# Designing a minibinder against an ADP-ribosylglycohydrolase family protein

The target is an ADP-ribosylglycohydrolase family protein from Prevotellaceae.

Target sequence: MTSNAENICKLTHFDPRCVGSCVIVSSIIHALVFENRILDYEDVIGIAKQYDERIVPFVDLAYHEGLDSLCLDDEKSMGYTLRTLGAALWAYWHATSYKKGILKIVLSGGDADTNAAVAGAILGAKFGICHIPDEWRNGLLHASMLHDKVQEFYAMYR

Starting binder sequence: HFRDFDKDSPESRLASALYGALLAFTQFFDKAKKDGKPSSSSLDAFATVMVAIIGTFDKETAKALVKIFLEILKPFGFEDKFEQFFEDFEKALS

In silico complex, binder last:
């Protein structure tokens, strides 16, 4: 699992900050899915240090401070995965629902679609499909296709 | 609609993760596509989410997920932008 995540992340970026961020998100999703478990701060810090210590401050801000502390709308670093990871970790540990978490991230600006997508994966696994608002699920341009493909995957994986 | 997605099974949580990611991705990514070009950040967002999710699973499941992501991208017109990327993924999974 971790080795596979690292190898796939390297297809997109060789920067250890990007690789470490991807490994953290993959580890979170794996623990939620297969262990029904939330990784604590020390688990995530351990992974961050294994890959690049520059990840650590964003983990700290997400856990200890709050979404505003991540400065998601800062134009200089908007494209880097570290702010995206921070938003995802904030949602992971602190959001009370899928809807509230995603709305706060989008309203914080910056690379809102990137930040929301990564957080959406985590919050979907954490809260479950039934806690995603019906109007959001039914309002997609291709909702039927999305539903059919997720059902196809679910049936195959079972 | 997603029938029998029990919140206490690994299968249900897997489906929920996939749906949550795809919901957020397609809703916001669709707006970026309507400008006629995907932004570099939208392409990075898709790659980040896909890599993170695919890296969670075994090789066989990862190959199935790649196909699902490609099918979802077709209505948005991003298929050409991601074809080489998916080919590289399949090679890495082989």
């Amino acid at each position: 699992m971790t080795s596979n995540a690292e190898n796939i992340c390297k297809l997109t970026h060789f920067d250890p900050r990007c690789v470490g961020s991807c490994v953290i998100v993959s580890s979170i999703i794996h623990a939620l899915v297969f262990e029904n478990r939330i990784l604590d701060y020390e688990d995530v810090i351990g992974i961050a240090k294994q890959y690049d210590e520059r990840i650590v401050p964003f983990v700290d801000l997400a856990y200890h401070e709050g979404l505003d502390s991540l400065c998601l709308d800062d134009e200089k670093s908007m494209g880097y995965t570290l702010r995206t990871l921070g938003a995802a970790l904030w949602a992971y540990w602190h959001a009370t629902s899928y809807k509230k978490g995603i709305l706060k991230i989008v309203l914080s600006g910056g690379d809102a679609d990137t930040n929301a997508a990564v957080a959406g994966a985590i919050l979907g696994a954490k809260f479950g499909i039934c806690h995603i608002p019906d109007e959001w699920r039914n309002g997609l341009l291709h909702a039927s296709m999305l539903h059919d493909k997720v059902q196809e995957f679910y049936a195959m994986y079972r | 609609h997603f029938r029998d997605f029990d919140k206490d099974s690994p299968e249900s949580r897997l489906a929920s993760a996939l749906y949550g990611a795809l919901l957020a991705f397609t809703q916001f990514f669709d707006k970026a596509k309507k400008d006629g070009k995907p932004s570099s950040s939208s392409l990075d967002a898709f790659a980040t989410v896909m890599v993170a999710i695919i890296g969670t699973f075994d090789k066989e499941t990862a190959k199935a997920l790649v196909k699902i992501f490609l099918e979802i991208l077709k209505p948005f017109g991003f298929e050409d932008k991601f074809e080489q990327f998916f080919e590289d993924f399949e090679k890495a999974l082989s």

All structures and effects on binding described here are computed by a model, not measured.

## Helices 1 and 2 of the binder

Q: What does F28S, late in helix 1, do to the starting design?

A: Predicted binding is essentially unchanged, and the replacement is not kept. Binder Phe28 rests against target Ile102, Val106, Asp113 and Ala116, whereas serine reaches only Asp113. The contacts do not explain why losing the ring costs so little.

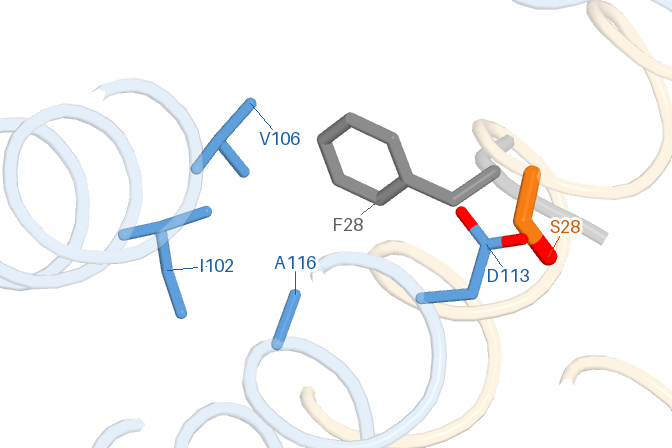
F28S beside target Ile102, Val106, Asp113 and Ala116, with the old side chain gray, the new one orange and target residues blue. Here and below, any dashes link polar atoms that lie close in one sampled model; some don't hold up in repeat predictions, and the text doesn't count them.

Q: How does T48S in helix 2 fare?

A: The model predicts similar binding, so threonine stays. Binder Thr48 has no stable target contact, and serine only grazes target His13. Some contacts shift near the binder's N-terminus, but the missing methyl group appears unimportant.

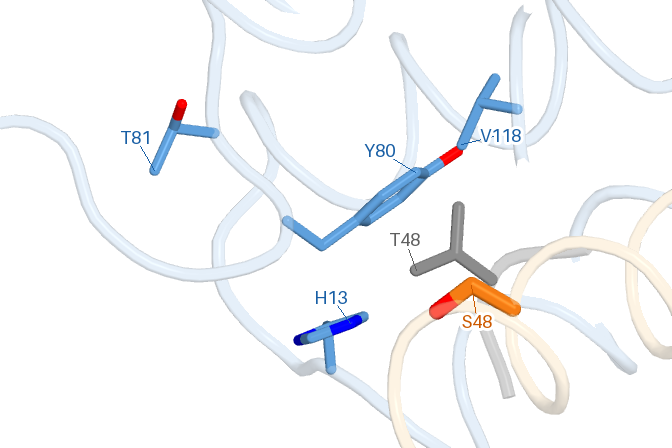
T48S with target His13, Tyr80, Thr81 and Val118.

Q: What follows from P10V, at the start of helix 1?

A: Binding is predicted to hold level, and the candidate is set aside. Binder Pro10 touches target Val33 and Phe34. Valine keeps Phe34, while binder Asp6 picks up target Cys130. Either compact nonpolar side chain seems acceptable.

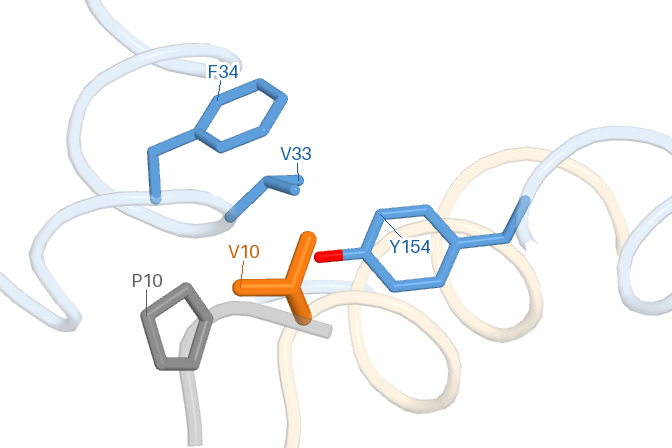
P10V with target Val33, Phe34 and Tyr154.

Q: One turn further along helix 1, what is the effect of L14I?

A: It makes little difference to predicted binding and is not adopted. Leucine and isoleucine both contact target Val33 and Phe153, although neighbouring binder Arg13 rearranges its hydrogen bonds. The isomers share their volume and hydrophobic character, which may explain the tie.

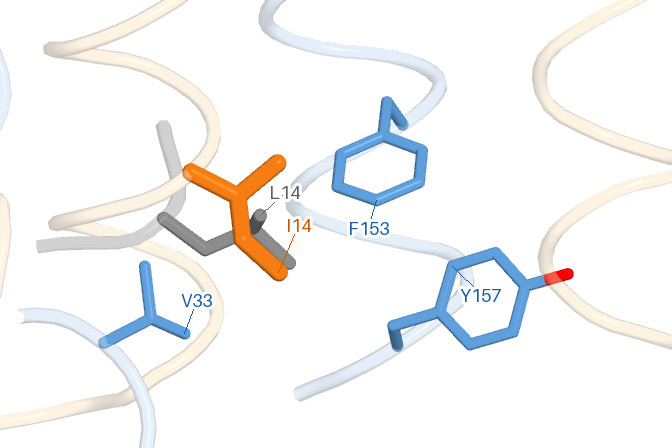
L14I with target Val33, Phe153 and Tyr157.

Q: What happens with S16Q, also in helix 1?

A: This replacement is predicted to impair binding, so serine remains. Binder Ser16 lies against target Gly128 and Ile129 and hydrogen-bonds to the Ile129 backbone. The model cannot place the candidate reliably, leaving its contacts unknown. Glutamine may be too long for such a close approach to the target's main chain.

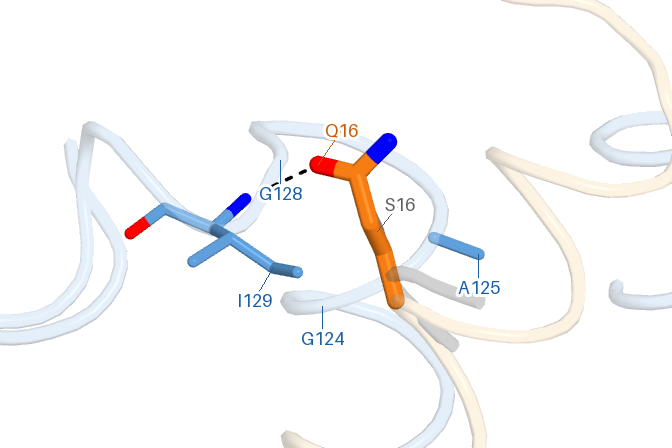
S16Q with target Gly124, Ala125, Gly128 and Ile129.

Q: How does the same helix take L18N?

A: Impaired binding is predicted, and the candidate is dropped. Binder Leu18 leans on target Phe153. There is no trustworthy structure for the asparagine version, but a polar amide is plausibly a poor substitute for hydrocarbon beside that ring.

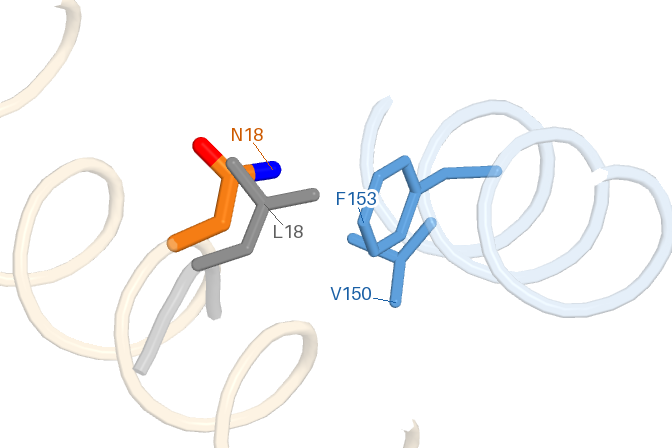
L18N with target Val150 and Phe153.

## The N-terminal loop and the helical face

Q: What does F5L do in the binder's N-terminal loop?

A: It leaves predicted binding about where it is, and phenylalanine stays. Binder Phe5 meets target Ile129, Gln151 and Tyr154. Leucine loses Gln151 but retains the others, suggesting that nonpolar bulk is enough without an aromatic ring.

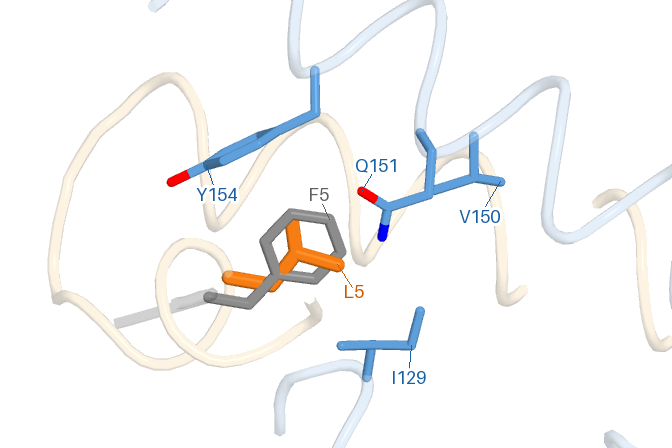
F5L with target Ile129, Val150, Gln151 and Tyr154.

Q: How does A52I in helix 2 fare?

A: It is predicted to improve binding, and this candidate becomes the working design. Binder Ala52 touches target Val25 and makes a backbone hydrogen bond to target Ser26. Isoleucine preserves both and extends to target Val118, probably filling spare hydrophobic space. Elsewhere, binder Gln27 gains target Trp136, and binder Ala45 gains target Asp113.

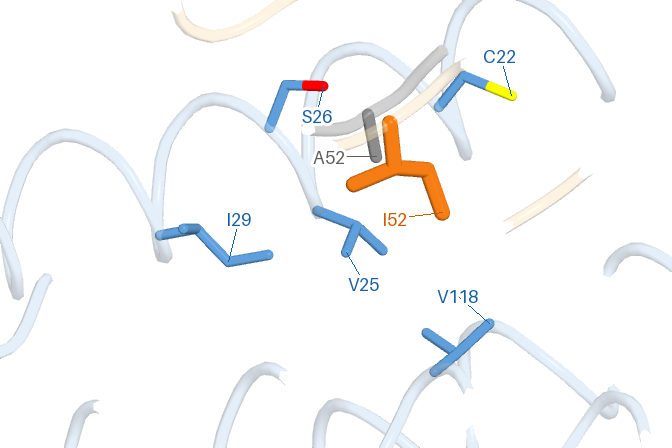
A52I with target Cys22, Val25, Ser26, Ile29 and Val118.

Q: With Ile52 in place, what follows from L14A in helix 1?

A: Binding is predicted to improve greatly, so Ala14 joins the working design. In this background, binder Leu14 contacts only target Phe153, yet the smaller alanine meets Val33, Phe153 and Tyr157. Binder Phe57 also gains target Phe153 and Tyr157. Removing bulk may let the surfaces settle closer together, outweighing the contacts lost between binder Pro10 and target Phe34, and between binder Tyr19 and Leu22 and target Leu146.

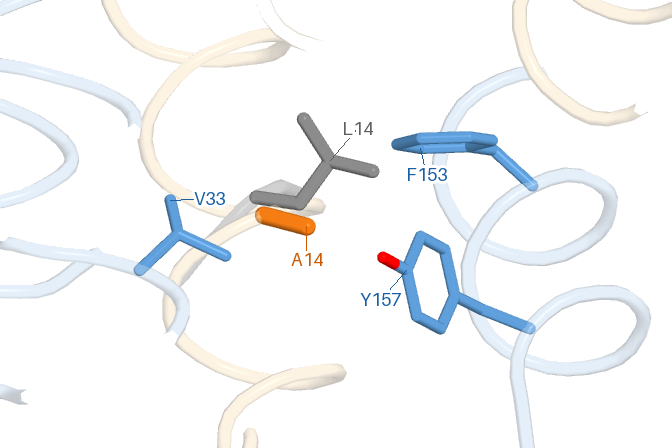
L14A with target Val33, Phe153 and Tyr157.

Q: What is the effect of E11P, near the start of helix 1?

A: No appreciable change in binding is predicted, and glutamate is retained. Binder Glu11 lies against target Tyr154 and Tyr157; proline keeps both and adds Arg158. Proline is often tolerated in a helix's first turn, where its missing backbone NH is not needed for helical hydrogen bonding.

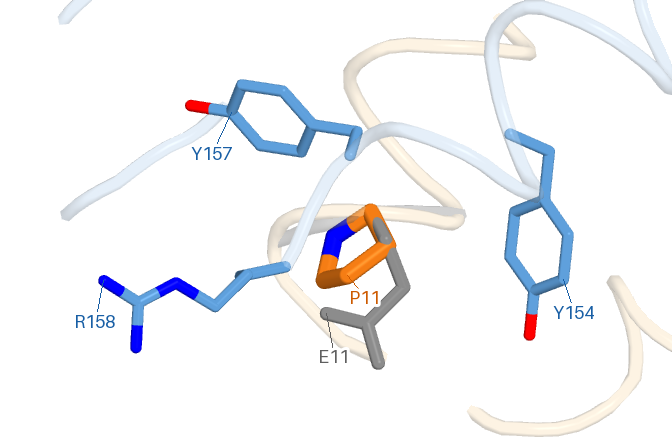
E11P with target Tyr154, Tyr157 and Arg158.

Q: What happens with A21S, midway along helix 1?

A: The candidate roughly matches the working design in predicted binding and is set aside. Alanine and serine both sit against target Ala121, so there appears to be room for a hydroxyl but no reward for it.

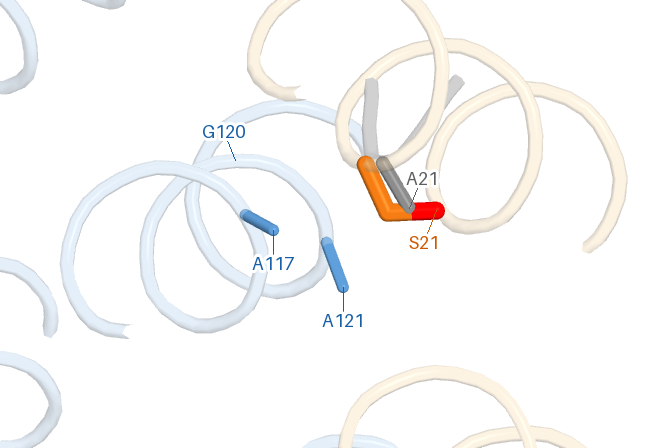
A21S with target Ala117, Gly120 and Ala121.

Q: Back at the start of helix 1, what does P10K do?

A: Predicted binding holds steady, and proline stays. Binder Pro10 now only brushes target Val33 and Phe34, while lysine makes fuller contact with both. Together with the valine result, this suggests a permissive position.

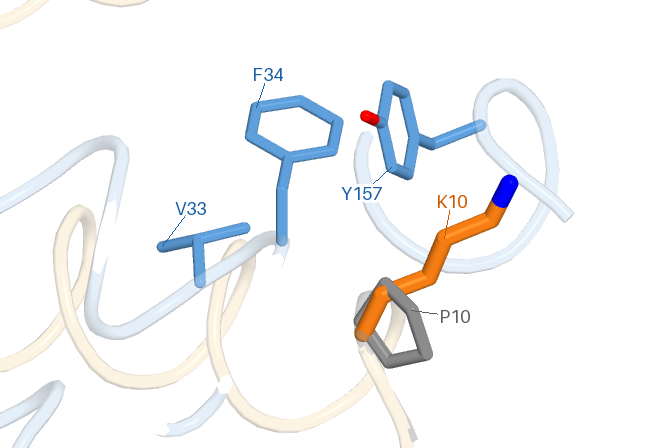
P10K with target Val33, Phe34 and Tyr157.

Q: How does T56Y, at the end of helix 2, fare?

A: It is predicted to impair binding severely and is discarded. Binder Thr56 fits against target Ile29 and His30. Tyrosine keeps His30, loses Ile29, reaches target Met1 and Phe34, and hydrogen-bonds to target Ser26. Meanwhile, binder Ala14 loses its packing against target Tyr157, as does binder Ser16 against target Ile129. The large ring may win its new contacts by displacing the rest of the binder.

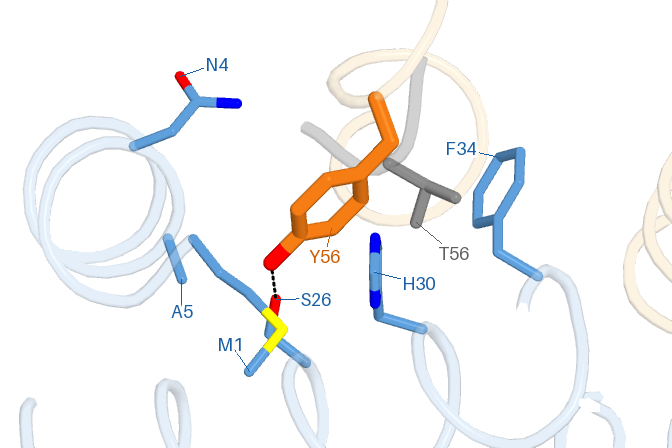
T56Y, with the old binder laid onto the new pose, beside target Met1, Ser26, His30 and Phe34.

## Helix 1 and the loop leading into it

Q: What follows from F2W in the N-terminal loop?

A: The model expects much the same binding, so the replacement is not kept. Binder Phe2 touches target His147, and tryptophan adds target Ile129. Extra contact so near a chain end may be too loosely held to matter.

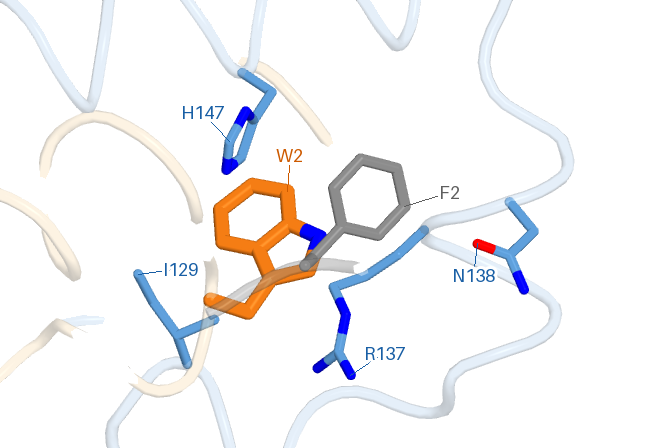
F2W with target Ile129, Arg137, Asn138 and His147.

Q: What is the effect of A24F in helix 1?

A: The replacement is predicted to improve binding and enters the working design. Binder Ala24 reaches only target Ala116, whereas phenylalanine also meets Ile102 and Trp136. The ring probably fills a hydrophobic recess that alanine leaves open. Among other shifts, binder Tyr19 and Leu22 regain target Leu146, while binder Ile72 loses it.

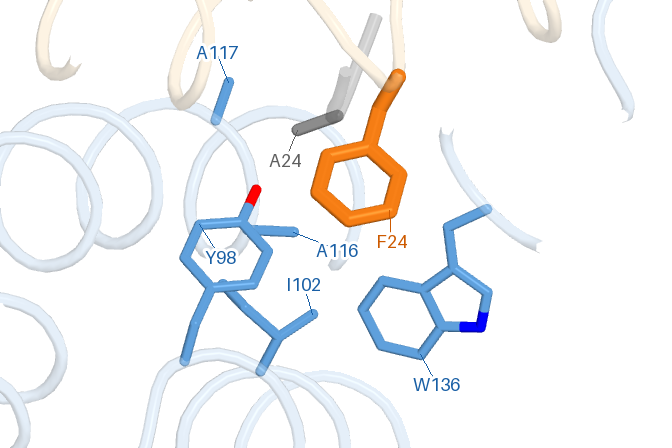
A24F with target Tyr98, Ile102, Ala116, Ala117 and Trp136.

Q: With Phe24 carried forward, what does A14W do in the same helix?

A: Binding is predicted to be greatly impaired, so alanine stays. Tryptophan retains target Val33 and Phe153 but loses Tyr157. Binder Leu18 also parts from target Phe153, and binder Leu23 from target Tyr98. A bulky side chain may wedge the helix out of position, which fits the series at this site: alanine is favored, leucine and isoleucine are alike, and tryptophan falls far below alanine.

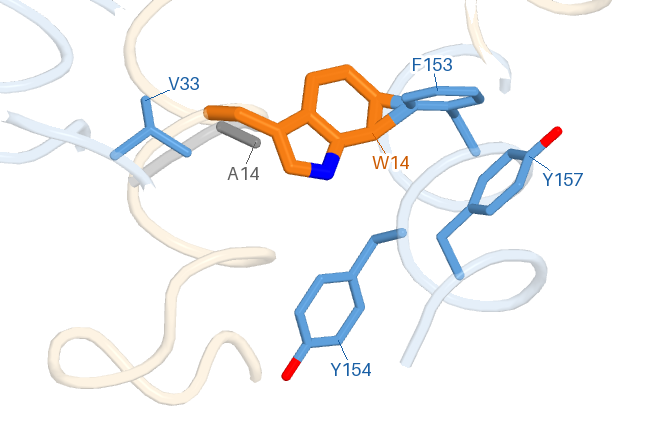
A14W with target Val33, Phe153, Tyr154 and Tyr157.

Q: How does R3K in the N-terminal loop fare?

A: Predicted binding scarcely moves, and arginine remains. Neither side chain holds a lasting contact with the target, and both carry a positive charge.

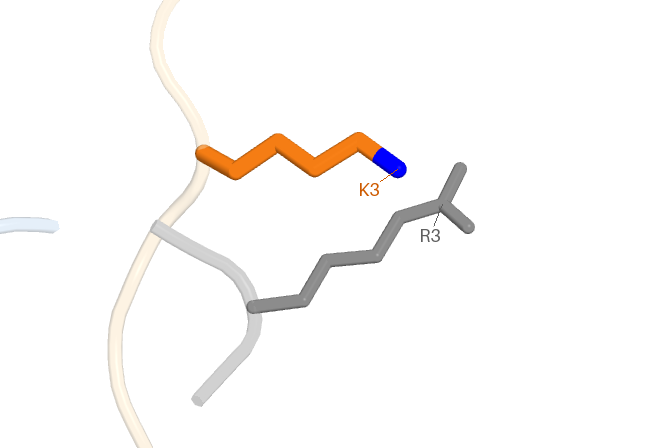
R3K, with the old binder laid onto the new pose and no target residue close enough to be drawn.

Q: What happens with E11P in helix 1 now that the binder carries Phe24?

A: It is again predicted to be neutral for binding and is not adopted. Proline preserves glutamate's contacts with target Tyr154 and Tyr157 and adds Arg158. The negative charge at binder position 11 seems dispensable in both backgrounds.

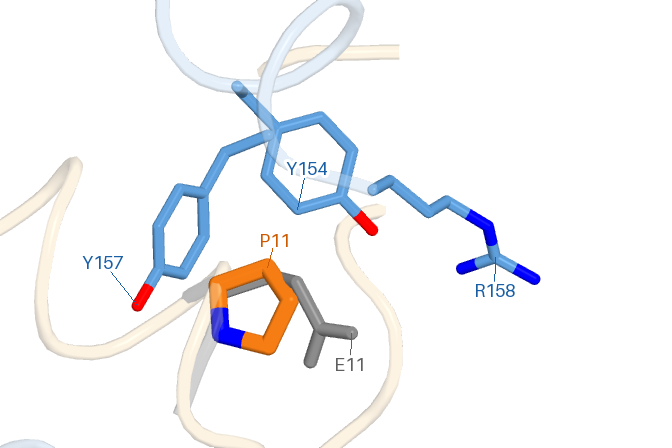
E11P beside target Tyr154, Tyr157 and Arg158.

## The whole interface

The best design overall carries A52I, L14A and A24F. Its interface is modelled with confidence, and it is predicted to bind far better than the starting design.

Final binder sequence: HFRDFDKDSPESRAASALYGALLFFTQFFDKAKKDGKPSSSSLDAFATVMVIIIGTFDKETAKALVKIFLEILKPFGFEDKFEQFFEDFEKALS

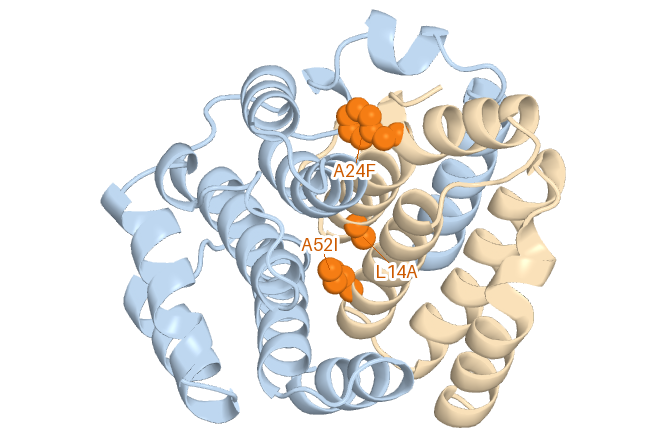
The whole final complex, with the target pale blue, the binder pale orange and side chains that differ from the start as orange spheres.

The predictions favor matching side-chain size to each site. Binder position 14 does best with a small alanine against target Val33, Phe153 and Tyr157. Larger hydrophobic residues are favored where the target appears to have room: isoleucine at binder position 52, against target Val25 and Val118, and phenylalanine at position 24, against target Ile102, Ala116 and Trp136.

They also favor keeping the binder's short, hydrogen-bonding Ser16 beside the target Ile129 backbone, its nonpolar Leu18 on target Phe153, and its compact Thr56 against target Ile29 and His30. Binder positions 2, 3, 5, 10, 11, 21, 28 and 48 accept the replacements tried with little predicted effect.

The predictions argue against large aromatic rings at binder positions 14 and 56, the longer glutamine at 16, and the polar asparagine at 18. Across this interface, they favor added contact only where the side chain also seems to leave its neighbours well seated.